Client: The target is a helix-turn-helix domain from the bacterium Williamwhitmania taraxaci, a fold best known for binding DNA. The binder is a minibinder of 92 residues. Here are the two sequences to start from.

Target: MLNKVNYSFLLTENMNIGSKITELRKTQSWSQADLAEKIQASRVIVGKYERNEAAPSIDIAKKIADAFGISLDYLDISVILCHLFR
Starting binder: SEMEELEELLRKLEQAARVLREKARRMRARARPSQEEIFEEIEAVLREAERLLREARRAARRGDAERLDRILEKVLRLIPKLVSMLAKVARQ

This is the structural model for those sequences.
């Protein structure tokens, strides 16, 4: 029987918004500063999102999705669930 | 207490199921015909999670912490599956 604390960590890790942002940014060959400019945010806060030290709001998630040309659906589930289980 | 912690997890899982249900509904409304099969799979898993959560709420009302714990473990295994299926559809 697995410990429920371990399941909570697994759920959070599977919905890691920060690593999704890092992967997308690197695929575009963008720096954190480049992404920050596109979403009208500071480089510091982008770094915090990528390290999971802060969670983007839904509004910021929309800007991130627009910057990468991807569906908000890809990001907003992770944002909402990360907030619920962090 | 153990029961208070389990009830907090139950509330979080109930909310997660509501979020996933709503997201699945919105995505299905824009689905291509080729995606109907995966949405049927998503629906089946959502129905099972929702059934388990109703049973979990009943166990919580009875104060049955052992049953509540067992049911919540099952729900915790379904949530990553749902997220994975929805993410796969979102990438298509």
């Amino acid at each position: 029987m697995l410990n429920k604390v371990n399941y909570s960590f697994l759920l959070t890790e599977n919905m890691n918004i920060g690593s999704k942002i890092t992967e997308l940014r690197k695929t575009q060959s963008w720096s954190q500063a480049d992404l920050a400019e596109k979403i009208q945010a500071s480089r510091v806060i982008v770094g915090k999102y990528e390290r999971n030290e802060a969670a983007p709001s839904i509004d910021i998630a929309k800007k991130i999705a627009d910057a990468f040309g991807i569906s908000l659906d890809y990001l907003d589930i992770s944002v909402i669930l990360c907030h619920l289980f962090r | 207490s153990e029961m208070e912690e389990l009830e907090e997890l139950l509330r979080k899982l109930e909310q997660a199921a509501r979020v996933l249900r709503e997201k699945a509904r919105r995505m299905r409304a824009r689905a291509r015909p080729s995606q109907e099969e995966i949405f049927e799979e998503i629906e089946a898993v959502l129905r099972e999670a929702e059934r388990l959560l109703r049973e979990a709420r009943r166990a919580a009302r009875r104060g049955d912490a052992e049953r509540l714990d067992r049911i919540l473990e099952k729900v915790l295994r379904l949530i990553p599956k749902l997220v994975s299926m929805l993410a796969k559809v979102a990438r298509q």

What does the site on the target look like?

Consultant: It is mostly nonpolar, with charge at one side. Target residues F9, I77, I80, L81, L84 and F85 offer greasy surface, Y7 and Y74 add aromatic rings, D73 and D76 are acidic, and K20 is basic. The starting binder meets this site with helix 1 and helix 3. In helix 1, K12, L13 and A16 lie against target F85, while K23 pairs with D73 and D76. In helix 3, I79 and P80 touch target L11, and R91 rests on Y74.

Client: How firm is all this?

Consultant: Both the structures and the binding outcomes are computer predictions; nobody has measured them. Each trial is compared with the baseline, the best design so far.

Client: Trial 1 is L13M, in helix 1. What happens?

Consultant: Computed binding goes up, so M13 joins the baseline. L13 packs against target F85, and M13 does the same. Both side chains are nonpolar and suit that ring, but the contacts don't show why methionine comes out ahead.

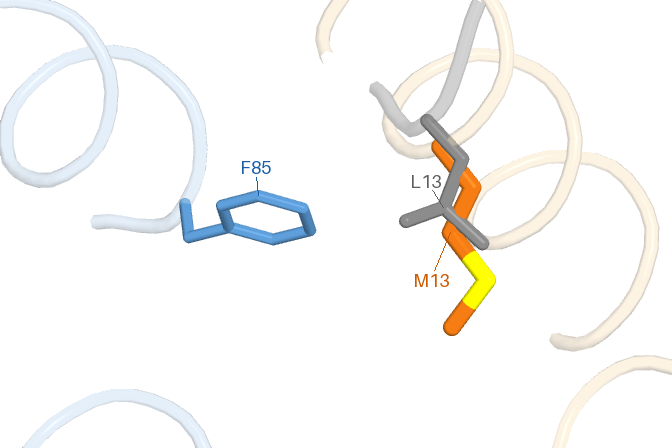
Close-up of L13M beside target F85 (blue), with the old side chain in gray and the new one in orange. Only one of the repeated predictions is pictured each time, with dashes for its possible hydrogen bonds; only those that persist from model to model count as bonds in the text.

Client: Trial 2 moves to helix 2, with A49M.

Consultant: Predicted affinity falls, and the baseline keeps A49. That alanine has no lasting contact with the target, and the model of the variant is too uncertain to show what M49 does. The contacts leave this drop unexplained.

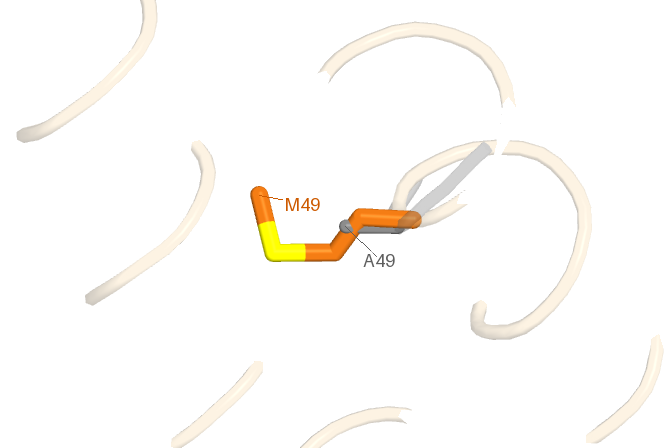
Close-up of A49M, with no target residue near enough to be drawn.

Client: In trial 3, R91Q changes the end of helix 3. Does it help?

Consultant: No, it is expected to be a weaker binder, and R91 stays. In the baseline, R91 lies against target Y74. No reliable placement emerges for Q91. Glutamine is shorter and uncharged, so it probably covers the tyrosine ring less well.

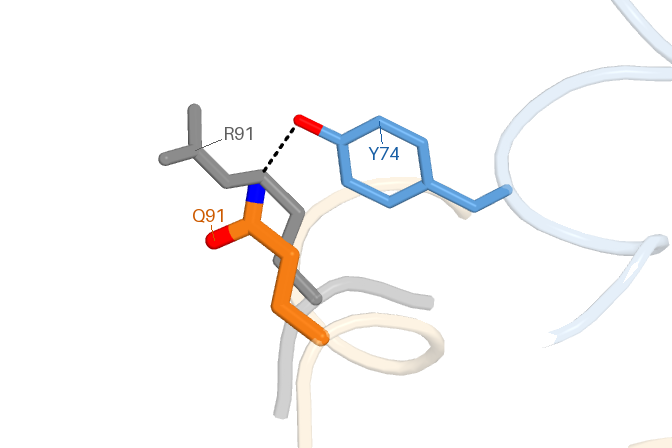
Close-up of R91Q beside target Y74.

Client: Trial 4 pairs two mutations, K23R in helix 1 and D69A in helix 3.

Consultant: Together they lower computed binding, and neither is kept. K23 packs on target D73 and I77 and forms salt bridges with D73 and D76. D69 hydrogen-bonds to the backbone of target N3. The variant's interface can't be read with confidence. Arginine keeps the positive charge, whereas alanine can't make D69's side-chain hydrogen bond, so that loss may matter. The trial can't divide the blame.

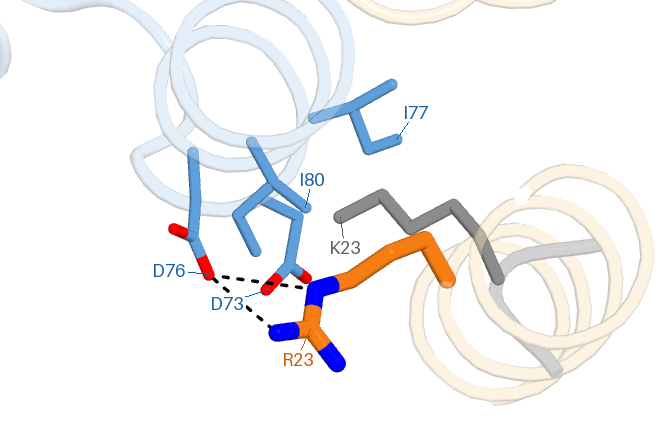
Close-up of K23R near target D73, D76, I77 and I80.

Client: Trial 5 is I79L, in helix 3. These two residues are very alike.

Consultant: Even so, predicted affinity falls a long way, and I79 remains. In the baseline it only grazes target L81 and F85, and the model can't settle where L79 goes. Leucine is just as greasy as isoleucine, so side-chain shape is the likelier issue, though such light contacts don't account for so large a drop.

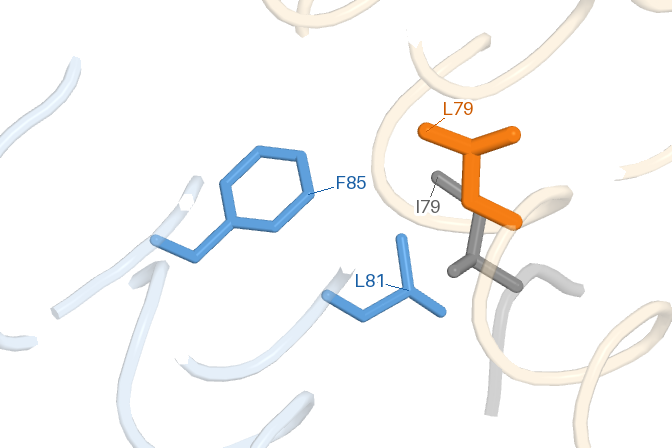
Close-up of I79L near target L81 and F85.

Client: Trial 6 puts in two large rings: A16F in helix 1 and A87F in helix 3.

Consultant: The double variant is expected to be a much weaker binder, so both alanines stay. A16 packs on target F85, and A87 sits loosely near K20 and Y74. With no trustworthy pose for the variant, the new contacts are unknown. Phenylalanine is far bulkier than alanine, so crowding is a fair inference at either position, or both.

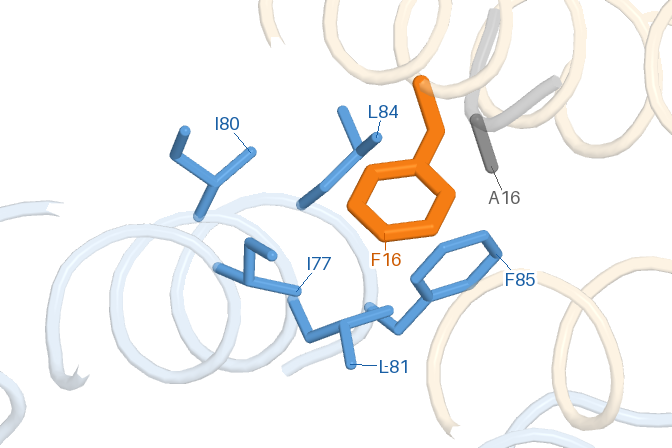
Close-up of A16F near target I77, I80, L81, L84 and F85.

Client: Trial 7 is L20H, again in helix 1.

Consultant: Computed binding goes down sharply, and L20 is retained. L20 packs on target L81, a nonpolar partner. The prediction doesn't place H20 reliably, but histidine is more polar and probably suits this greasy patch poorly.

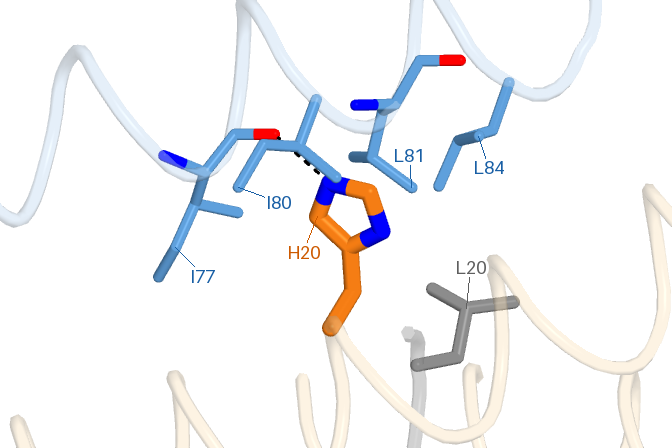
Close-up of L20H near target I77, I80, L81 and L84.

Client: And trial 8, L9F, also in helix 1?

Consultant: It is predicted to bind less well than the baseline, which keeps L9. That leucine lies loosely beside target N3 and F85, and F9's position is unclear in the model. Phenylalanine is also nonpolar, so the trouble may lie in its size or shape.

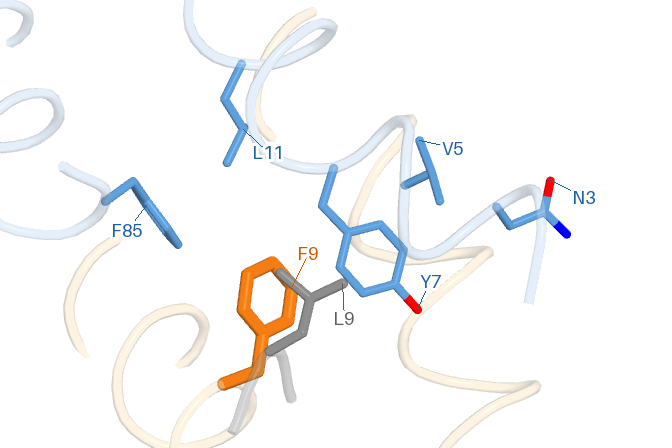
Close-up of binder mutation L9F near target N3, V5, Y7, L11 and F85.

Client: Trial 9 returns to position 87 in helix 3, this time with A87D alone.

Consultant: Predicted affinity rises by a large margin, and D87 enters the baseline. A87 has only slight contact with target K20 and Y74. D87 forms a salt bridge with K20 and packs on Y74, while binder I79 gains a contact with target M15. The likely reason is charge: a small acidic side chain now faces a basic one.

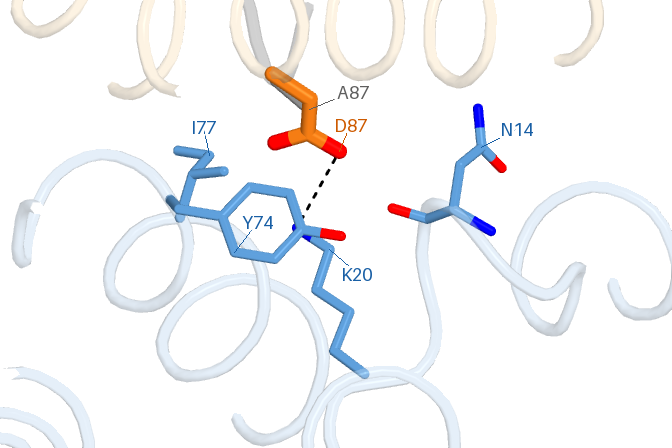
Close-up of A87D near target N14, K20, Y74 and I77.

Client: Trial 10 combines M27Y in helix 1 with D87E in helix 3. Aspartate and glutamate carry the same charge.

Consultant: Computed binding nevertheless drops steeply, and neither mutation is carried forward. M27 packs on target D73; Y27 keeps that contact, adds I77 and hydrogen-bonds to D73's backbone. E87 keeps the salt bridge with K20 and gains a hydrogen bond to S78, but loses D87's packing on Y74. Elsewhere, V83 gains I77, L20 loses I77, and K23 loses both its packing and its salt bridge with D73. That lost charge pairing may outweigh the gains, but the two mutations can't be separated.

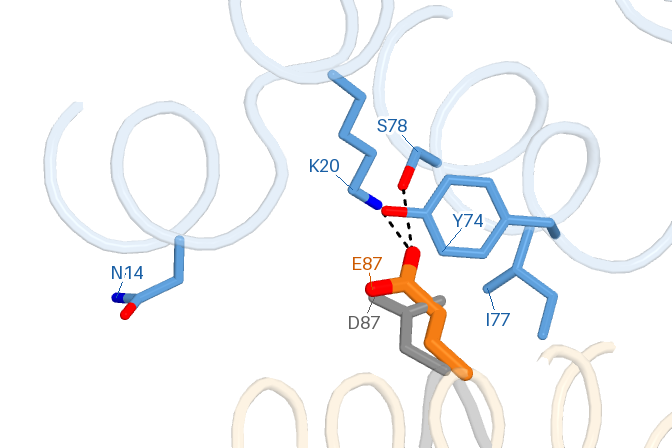
Close-up of D87E near target N14, K20, Y74, I77 and S78.

Client: Trial 11 is L9Y.

Consultant: This one is expected to be a much weaker binder, and L9 holds its place. In the current baseline L9 packs on target Y7. Y9 has no dependable position in the model. Tyrosine is larger than leucine and brings a polar hydroxyl, and either could be at fault.

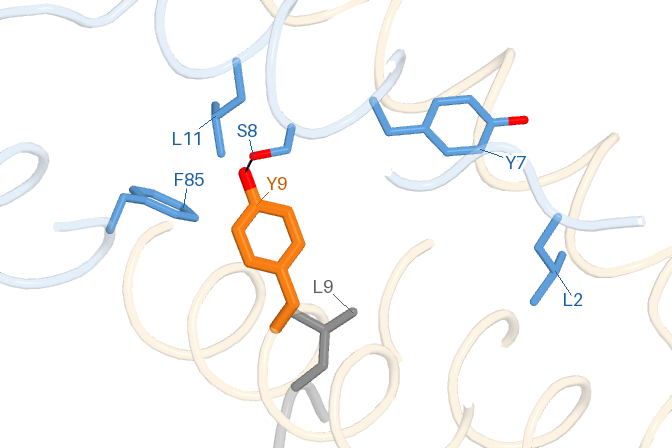
Close-up of binder mutation L9Y near target L2, Y7, S8, L11 and F85.

Client: Trial 12 joins L20Y in helix 1 to R91K in helix 3.

Consultant: Predicted affinity falls heavily, so L20 and R91 both stay. L20 packs on target I77, while R91 packs on Y74 and hydrogen-bonds to it. The variant's own contacts are too uncertain to describe. Lysine keeps the charge but lacks arginine's flat end group, which may suit the tyrosine ring. How much each mutation costs is unknown.

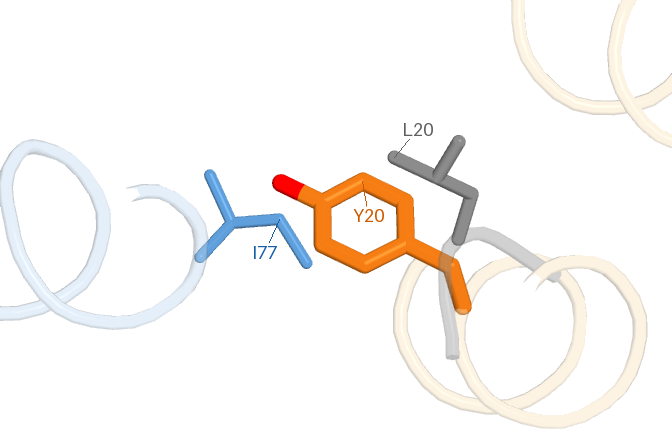
Close-up of L20Y near target I77, with the variant laid onto the earlier design's pose.

Client: Trial 13 is L76M, in helix 3.

Consultant: Computed binding is essentially unchanged, and the baseline keeps L76. The contacts do move: L76 packs on target N6, whereas M76 packs on Y7, L10 and L11. One nonpolar side chain replaces another, and the new partners bring no predicted advantage.

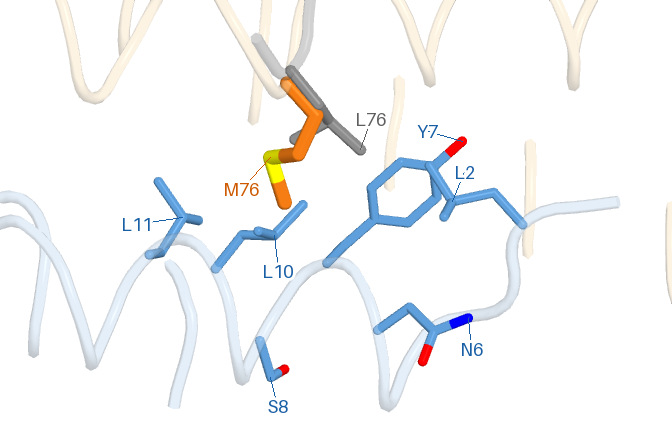
Close-up of L76M near target L2, N6, Y7, S8, L10 and L11.

Client: Trial 14 takes two helix 1 positions, L6I and M13R.

Consultant: The pair is predicted to bind far more weakly, and neither is adopted. L6 packs on target L2, and M13 sits lightly against F85. Neither new side chain can be located with confidence. Arginine places a charge near a nonpolar ring, a plausible cost, but L6I may contribute too.

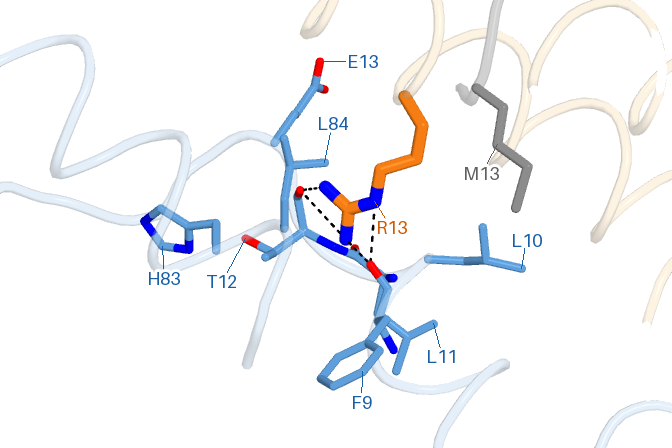
Close-up of M13R near target F9, L10, L11, T12, E13, H83 and L84.

Client: Trial 15 makes one side chain larger and removes another: L20F in helix 1 with L76G in helix 3.

Consultant: Predicted affinity rises, and both mutations join the baseline. L20 packs on target I77; F20 reaches both I77 and L81. L76 gives up its packing on N6, and G76 has only faint contact with F9. Meanwhile, binder L9 gains V5 and F85, and K23 gains a hydrogen bond to D73's backbone. The larger nonpolar surface of F20 is a likely contributor, but the trial doesn't isolate it from L76G.

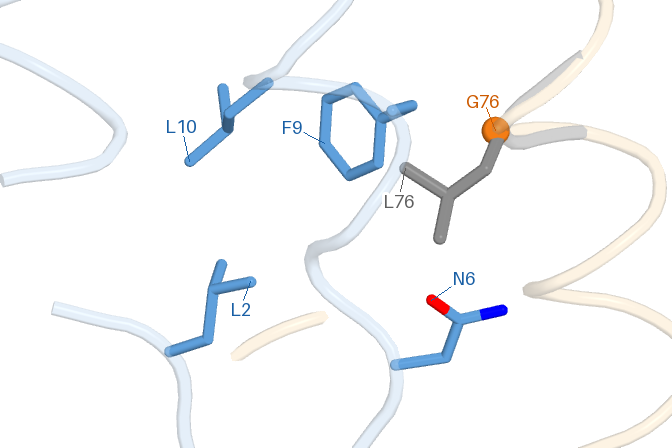
Close-up of L76G near target L2, N6, F9 and L10.

Client: Trial 16 tests L6I by itself.

Consultant: It is expected to be a weaker binder, so L6 stays. L6 packs on target V5, while I6 packs on L2 instead. Three other contacts vanish: L9 with F85, I79 with M15, and the hydrogen bond from P80's backbone to N14. Greasiness barely changes, so the different side-chain shape may be what disturbs the fit.

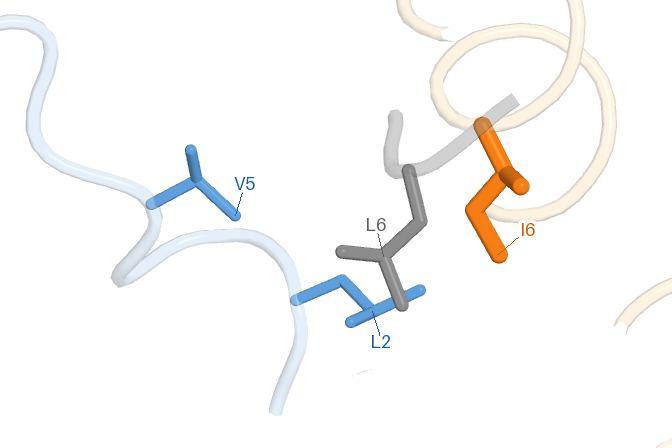
Close-up of L6I near target L2 and V5.

Client: Trial 17 is L9M.

Consultant: Computed binding falls far below the baseline, which retains L9. L9 now packs on target V5, Y7 and F85, and the model gives no secure view of M9. Methionine is nonpolar as well, so leucine's particular shape seems to matter here.

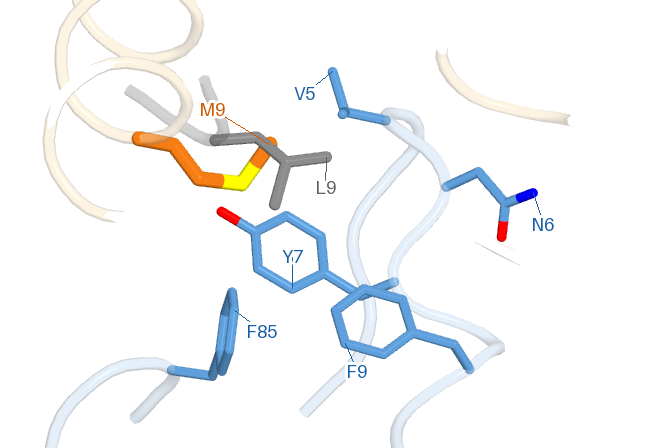
Close-up of binder mutation L9M near target V5, N6, Y7, F9 and F85, with the variant laid onto the earlier design's pose.

Client: Trial 18 has two helix 3 mutations, V83N and R91V.

Consultant: Together they reduce predicted affinity, and neither is kept. V83 packs on target N14 and M15. N83 still packs on M15 and hydrogen-bonds to K20 and to N14's backbone. R91 packs on Y74, but V91 is only loosely near G69 and I70. The whole pose shifts: F20 gains M15, R26 gains D73 and M27 gains S71, while L9 loses V5 and F85, and M13 loses F85. The new polar contacts probably don't repay the lost nonpolar ones, though the two mutations remain entangled.

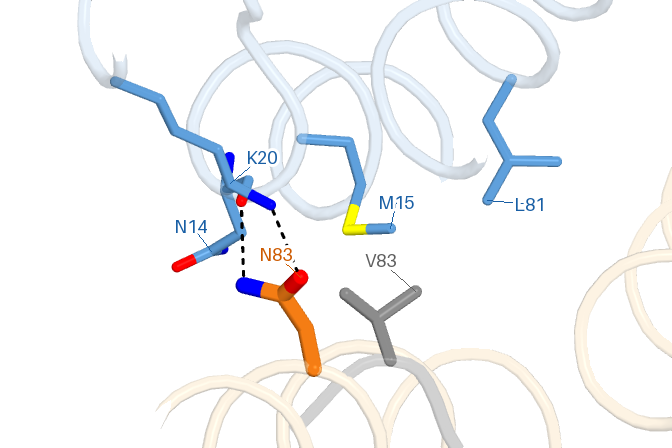
Close-up of V83N near target N14, M15, K20 and L81.

Client: Which design stands as the overall best?

Consultant: The baseline set in trial 15, carrying L13M, L20F, L76G and A87D. Its predicted affinity is far above that of the starting design, and its modelled interface is confident.

Final binder: SEMEELEELLRKMEQAARVFREKARRMRARARPSQEEIFEEIEAVLREAERLLREARRAARRGDAERLDRILEKVGRLIPKLVSMLDKVARQ

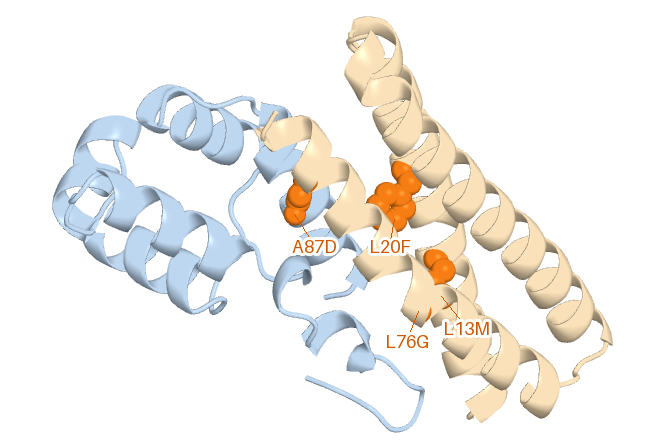
The whole final complex, with the target in pale blue, the binder in pale orange and the side chains changed from the start as orange spheres.

Client: So what does this target want from a binder?

Consultant: The predictions favor a nonpolar face on helix 1 against target V5, Y7, F9, I77, L81 and F85. Position 9 wants leucine: phenylalanine, tyrosine and methionine each score worse alone. Position 6 also prefers leucine to isoleucine. Methionine suits position 13, and position 20 appears to favor phenylalanine, though that gain came together with L76G. Histidine at 20 is clearly unfavorable.

Charge should match the target's. K23 faces acidic D73 and D76, and D87 faces basic K20. Aspartate at 87 is the clearest gain, while glutamate there was tried only alongside M27Y, in a much weaker variant.

On helix 3, I79 is best left alone, and R91 is worth keeping over Y74: glutamine is worse by itself, and lysine and valine appear only in weaker pairs. Position 76 tolerates methionine, and glycine is part of an improved pair.

What to avoid, as far as the predictions go, is swapping nonpolar side chains as if they were interchangeable. Large rings at 16 and 87, or a charge at 13, also look risky, though those were tested only in pairs.